# A minibinder against the sheet of a DUF3168 protein

This site posed a mixed chemical problem: exposed β-strands offered backbone hydrogen bonds, while their side chains set hydrophobic surface among arginines and glutamates. A binder had to cover the one without stranding the charges of the other.

The target was a DUF3168 domain-containing protein from Novosphingopyxis: MSAATIVREAALAALRDDPFLSTRLNGVYDSVPSGAQPPFTYLPDILSVDWGTKTARGRELRLGVMVEAPEATVLPDLADAAEAAILALPPDLPGWRIASCVYWRSLASDEGKRRRRLIEFRVRMLEH

The starting design was a 63-residue minibinder: MIDLEEIFKEFIEQLPILLPDLDISKYNIKIKISEEGDELVIVFKLISKDGNDSFTVTYYIKQ

The two are predicted to dock like this:
């Protein structure tokens, strides 16, 4: 199973299992269902040409988490919790080990009907 | 050191992911850069060409 698939499944589980998020989110999605009501998180397919150089045993990945909120005032707390959950991913995963997972950047719209934050991480993984 | 051209390129690439219904060709963009703690903060102010809409999108980049 690919490193990307493994880390995305781990990220979804971490977001779903987080005590702060699980009591506040309406859902954690791989694909957002029609009619989903904020607050929720999902993992967008981030199209990037910058995957880094692969080694025979390693991969470098971009991982993105989208946080959508019903109000701008709750978005920072939800985003902080989502970030913390991803940074705390257990390093031993099926067939892969996380060598590093670091916050890279975020892009936020906090006004009006545009209450979303995209949080990006760089994840380095080793095959075992 | 942060390359502003690369930052703007990445902003344009990521904005459709953040706001998929936005038609960016209808907006002028103004940029303000500051630092908050260990992050570079880049505020993009999007102002519609017809003058009827404006909003901000903020880019936080860990240094």
């Amino acid at each position: 199973m690919s490193a990307a698939t493994i880390v995305r499944e781990a990220a979804l589980a971490a977001l779903r299992d987080d005590p702060f998020l699980s009591t506040r989110l309406n859902g954690v999605y791989d694909s957002v269902p029609s009619g989903a009501q904020p607050p929720f998180t999902y993992l967008p397919d981030i199209l990037s040409v910058d995957w880094g150089t692969k080694t025979a045993r390693g991969r470098e990945l971009r991982l993105g988490v989208m946080v959508e909120a019903p109000e701008a005032t709750v978005l920072p707390d939800l985003a902080d919790a989502a970030e913390a959950a991803i940074l705390a991913l257990p390093p031993d995963l099926p067939g892969w080990r996380i060598a590093s997972c670091v916050y890279w950047r975020s892009l936020a719209s906090d006004e009006g009907k545009r209450r979303r934050r995209l949080i990006e991480f760089r994840v380095r993984m080793l095959e075992h | 050191m942060i390359d502003l051209e690369e930052i703007f390129k990445e902003f344009i690439e990521q904005l459709p992911i953040l706001l998929p219904d936005l038609d960016i060709s209808k907006y002028n963009i103004k940029i303000k850069i500051s630092e908050e703690g260990d992050e570079l903060v880049i505020v993009f102010k999007l102002i519609s060409k017809d003058g009827n809409d404006s909003f901000t999108v903020t880019y936080y980049i860990k240094q």

All structures and outcomes here came from computation, not experiment. Each round changed the parent, meaning the best design so far, and every change names a binder residue.

## The first helix and third strand

Round 1 made E10K/F11Y in the first helix, where E10 had formed a salt bridge with the target's R105 and F11 had rested on its L107. In the calculations, the pair appeared to compromise binding severely. The model could not place the variant reliably. A lysine facing arginine and a hydroxyl beside leucine were both plausible liabilities, but neither was tested alone.

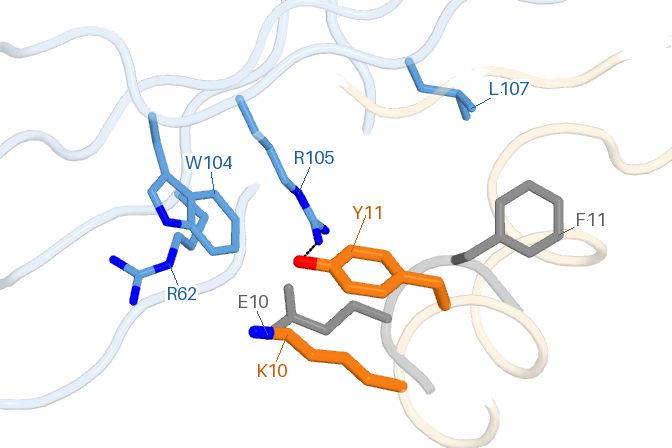
E10K/F11Y near the target's R62, W104, R105 and L107, with old side chains gray, new ones orange and target residues blue. Here and below, any dashes link polar atoms that lie close in one sampled model; the text goes by what most predictions agree on, which may be fewer bonds.

Round 2 tried I17F, replacing a helix residue that lay against the target's P44 and I46. Per the model, this probably impaired recognition. The phenylalanine only grazed the target's Y42, P44, M66 and L118, and the binder's F11 left L107. The ring seemed to fit this spot less snugly than isoleucine.

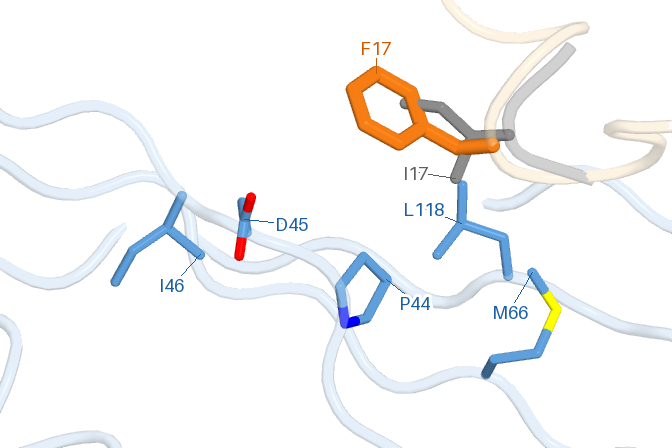
I17F with the target's P44, D45, I46, M66 and L118.

Round 3 made F55D/T56Y in the third strand. F55 had leaned on the target's R114, and T56 had hydrogen-bonded to its E111. Our calculations indicated that the pair strongly disfavored complex formation. The aspartate formed a salt bridge with R114 but sat near the like charge of E111, and the tyrosine touched E111 without threonine's hydrogen bonds. Repulsion, the missing phenyl ring and the lost bonds could each have contributed.

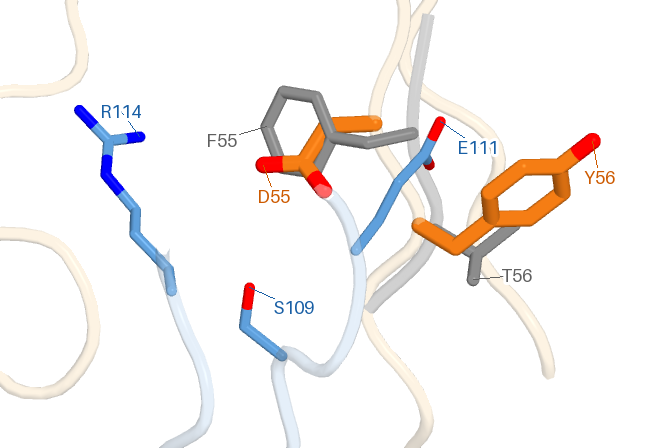
F55D/T56Y with the target's S109, E111 and R114.

Round 4 combined E10S/L22G, removing the glutamate paired with the target's R105 and a loop leucine that brushed its R114. The combination appeared highly detrimental to predicted binding. No trustworthy placement emerged. Serine may have been too short to reach R105, or glycine may have loosened the loop.

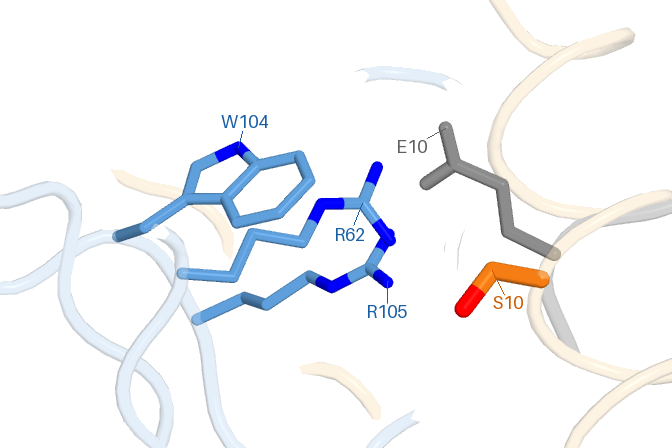
E10S laid onto the earlier design's pose, with the target's R62, W104 and R105.

Round 5 made I17Y/D53R. I17 had contacted the target's P44 and I46, and D53 had formed a salt bridge with its R114. Predicted binding dropped. The tyrosine kept only P44, the arginine paired with the target's E111 instead, and the binder's F11 again left L107. This echoed the earlier ring at position 17, although the charge reversal may have mattered too. The starting design remained the parent.

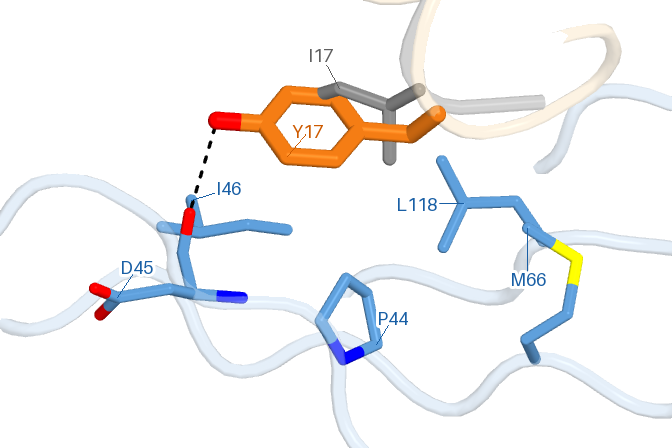
I17Y with the target's P44, D45, I46, M66 and L118.

## The loop and the C-terminal end

Round 6 introduced D21E/K62A. D21, in the loop after the helix, had no lasting target contact, while K62 touched the target's Y103 and paired its backbone with W104. The bottom line was improved predicted binding, and this variant became the parent. The longer glutamate reached the target's R116 to form a salt bridge, and the binder's Y27 gained a hydrogen bond to R114. Alanine kept the backbone pairing and nestled against both Y103 and W104. Either change could have supplied the gain.

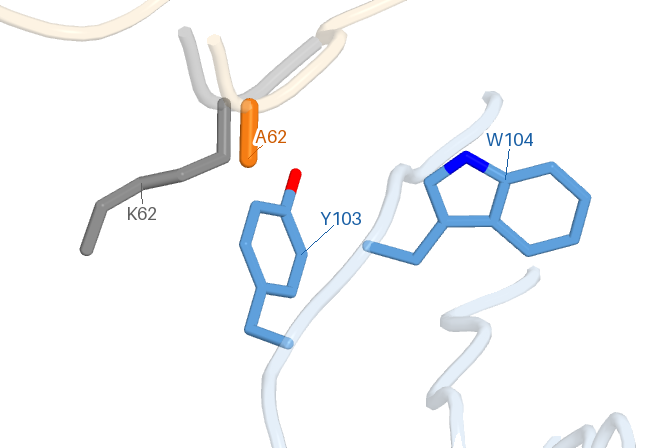
K62A with the target's Y103 and W104.

Round 7 tried F55Y/A62L, altering the ring on the target's R114 and the alanine beside its Y103 and W104. In the calculations, the pair appeared to compromise binding badly. The complex could not be modelled with confidence, so it was unclear whether the added hydroxyl or the bulkier leucine was responsible.

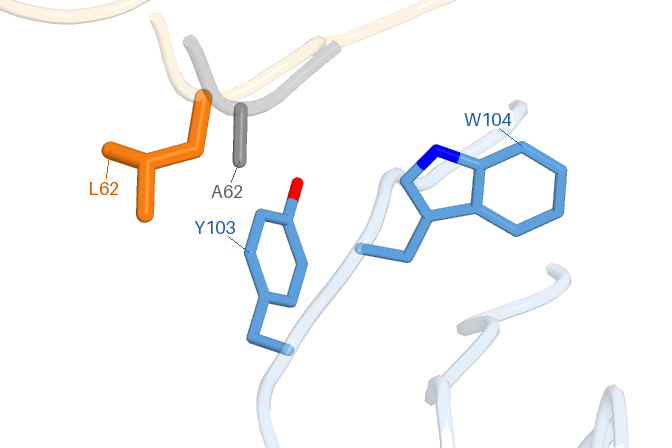
A62L with the target's Y103 and W104.

Round 8 made E21Q/I61K. E21 had paired with the target's R116, and I61 had lain against its R105. Per the model, recognition probably stayed intact, and the parent was kept. The glutamine made no persistent contact, and the lysine only skimmed the target's Y103, W104 and R105. The binder's Y59 lost its hydrogen bond to R105, while its Q14 gained one to the target's E120. Either the E21 salt bridge was worth little or the rearrangement compensated.

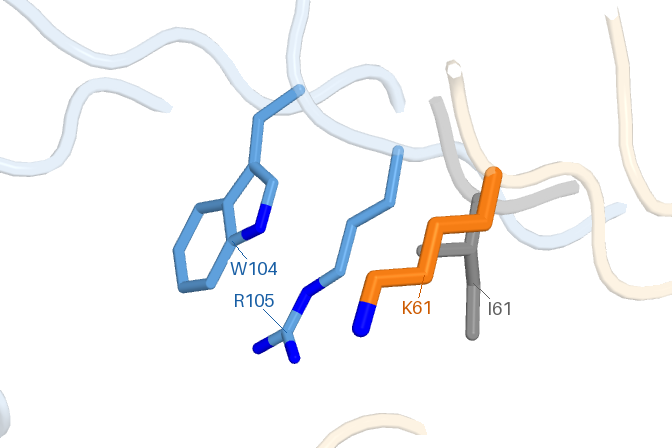
I61K with the target's W104 and R105.

## Around the target's hairpin loop

Round 9 tested L19V, shortening a loop residue that touched the target's S109 and R114. Our calculations indicated that this strongly disfavored complex formation. The valine contacted the target's E111 instead. The binder's L18 came away from R116 and R117, and its F11 from L107. The shorter, β-branched side chain probably shifted the end of the helix, at a cost that new contacts by the binder's E10 and Q14 did not repay.

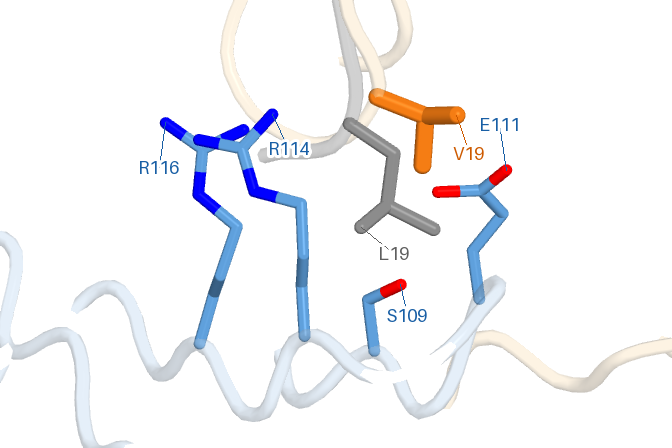
L19V with the target's S109, E111, R114 and R116.

Round 10 made T56I, where threonine had hydrogen-bonded to the target's E111 through both backbone and side chain. The change appeared inconsequential for predicted binding and was not carried forward. Isoleucine kept the backbone bond and rested against E111, suggesting that the hydroxyl was dispensable.

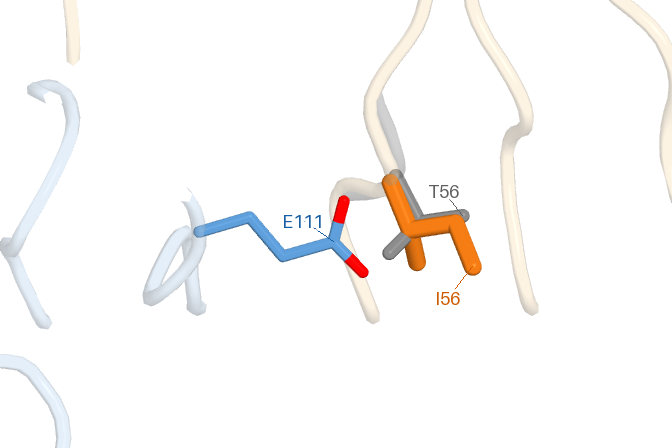
T56I with the target's E111.

Round 11 combined L19F/Y60R. L19 had touched the target's S109 and R114, while Y60 had made backbone hydrogen bonds involving its Y103 and S106. Predicted binding stayed level, leaving the parent in place. The phenylalanine kept leucine's partners and added the target's R116, and the arginine retained the S106 pairing but lost the Y103 bond. The two effects may have been small or may have cancelled.

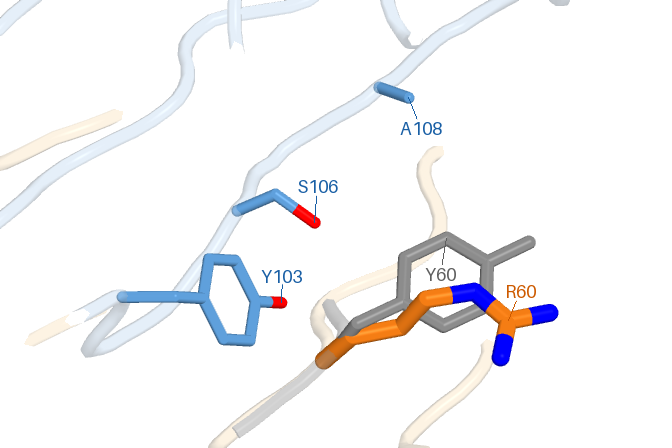
Y60R with the target's Y103, S106 and A108.

Round 12 tried F55H alone, on the ring that leaned against the target's R114. The bottom line was much poorer predicted binding. The model found no dependable arrangement for the complex. Since aspartate and tyrosine had also appeared here in much weaker designs, the position probably needed a wholly nonpolar ring, whether to lie along arginine or to support the binder's fold.

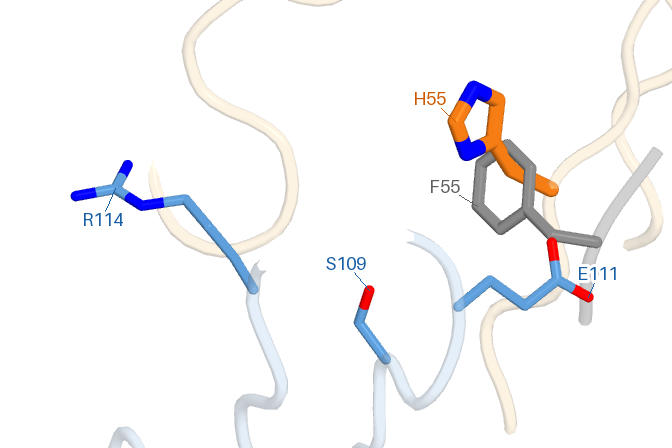
F55H with the target's S109, E111 and R114.

## The helix tip and the sheet face

Round 13 made L18F at the tip of the helix. L18 had contacted the target's M66, L107, R116, R117 and L118, with a backbone hydrogen bond to R116. In the calculations, the change appeared to boost binding, and it entered the parent. Phenylalanine kept all of these and extended to the target's A108 and S109. The ring probably filled this largely hydrophobic patch more completely, outweighing hydrogen bonds lost by the binder's Y27 and T56.

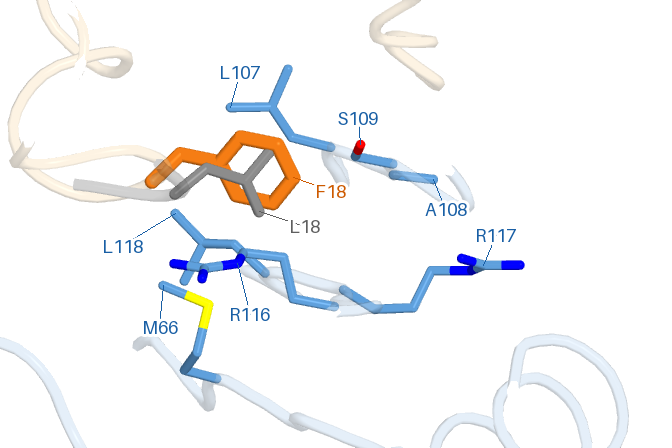
L18F with the target's M66, L107, A108, S109, R116, R117 and L118.

Round 14 introduced K32T/E39L/F44Y in the first two strands. Only E39 had steadily engaged the target, touching and hydrogen-bonding to its Y103. Per the model, the trio probably enhanced recognition, and all three were carried forward. The leucine lay against Y103 without the hydrogen bond, while the binder's T32 and Y44 made no regular target contact. A nonpolar neighbor may have suited Y103, but the other changes could have acted through the fold.

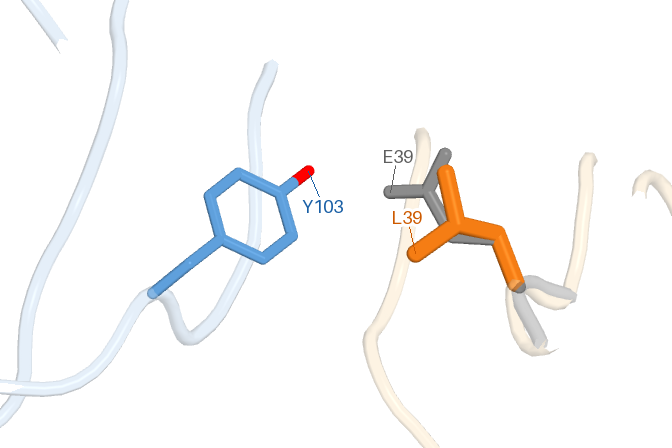
E39L with the target's Y103.

Round 15 tested E10Q, removing the charge from the binder's salt bridge with the target's R105. Our calculations indicated that this was neutral toward complex formation, so E10 stayed. Glutamine hydrogen-bonded to R105 instead. A polar side chain of this length apparently sufficed, so loss of the negative charge alone was unlikely to explain rounds 1 and 4.

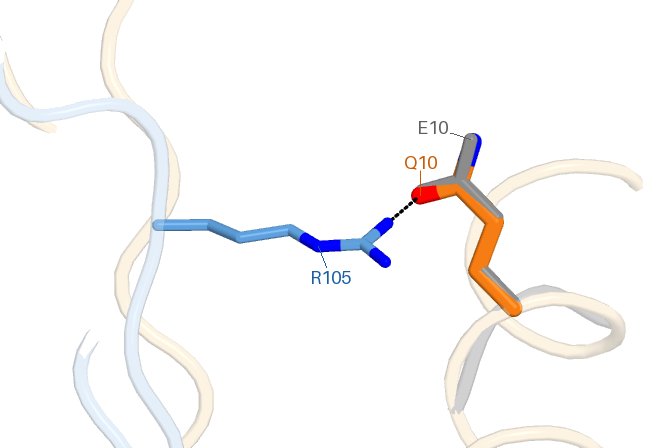
E10Q with the target's R105.

Round 16 made F18I/Y59E/A62L. F18 had covered the target's patch from M66 to L118, Y59 had lain on its R105 and L107 while hydrogen-bonding to R105, and A62 had paired with its W104. The set appeared highly detrimental to predicted binding. Isoleucine lost side-chain contact with the target's R116, R117 and L118, and leucine lost the W104 pairing, although the glutamate formed a salt bridge with R105. Reduced coverage and a frayed strand end were both plausible causes.

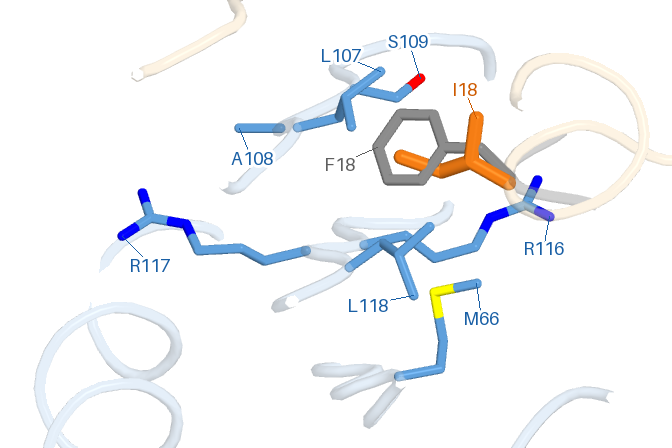
F18I with the target's M66, L107, A108, S109, R116, R117 and L118.

Round 17 tried L19F alone, where leucine now touched the target's R114 and R116. Predicted binding dropped. The ring kept both partners and added the target's S109, so the contacts did not explain the loss. The level result in round 11 had come with Y60R and a different parent, so crowding beside the binder's new F18 was only one possibility.

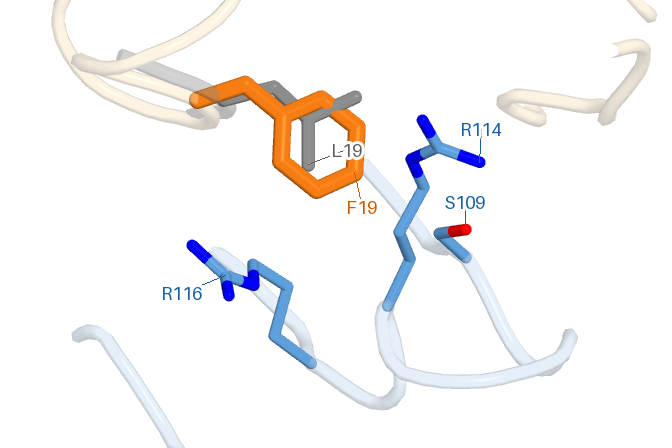
L19F with the target's S109, R114 and R116.

Round 18 made F18Y, adding a hydroxyl to the ring that lay among the target's M66, L107, R116 and L118. The bottom line was far poorer predicted binding. Tyrosine kept the ring's contacts and hydrogen-bonded to the backbone of the target's S109 and R116. However, the binder's F11 left L107, its L19 left R116 and its L39 left Y103. Accommodating the hydroxyl probably displaced the binder enough to spoil the wider fit.

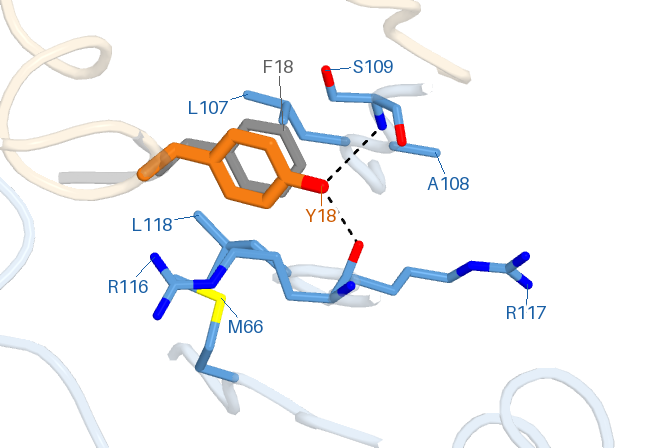
F18Y with the target's M66, L107, A108, S109, R116, R117 and L118.

## The whole interface

The best design came from round 14 and carried L18F/D21E/K32T/E39L/F44Y/K62A. It was predicted to bind far better than the start, with a confidently modelled interface.

Its sequence was: MIDLEEIFKEFIEQLPIFLPELDISKYNIKITISEEGDLLVIVYKLISKDGNDSFTVTYYIAQ

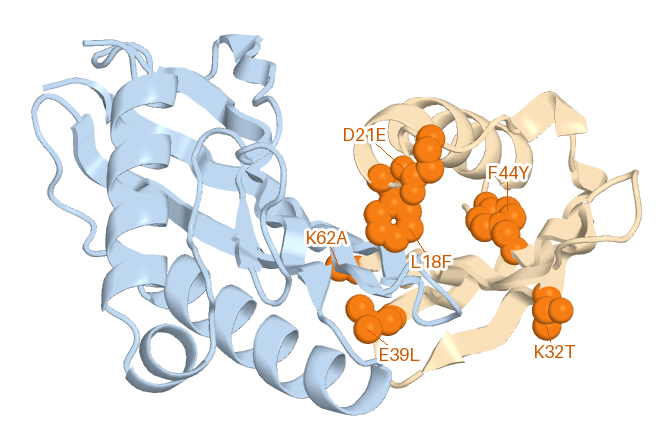
The final complex, with the target pale blue, the binder pale orange and side chains that differ from the start as orange spheres.

The predictions favored a binder that extended the target's sheet, pairing the backbones of binder positions 58, 60 and 62 with the target's A108, S106 and W104. Above that seam, phenylalanine at binder position 18 best covered the patch around the target's M66, L107 and L118, with the binder's F11 and Y59 also resting on L107. Isoleucine was preferred at 17, against the target's P44, and leucine at 19 and phenylalanine at 55 beside its R114. Leucine at 39 and alanine at 62 accompanied gains near the target's Y103, though neither was tested alone.

Polar contacts were more negotiable: binder position 10 accepted glutamate or glutamine opposite the target's R105, and position 56 accepted threonine or isoleucine. The predictions argued against a hydroxyl on the ring at 18, valine or phenylalanine at 19 and histidine at 55, and less conclusively against rings at 17, other polar groups at 55 and leucine at 62. New salt bridges and hydrogen bonds did not rescue designs that lost the close nonpolar fit.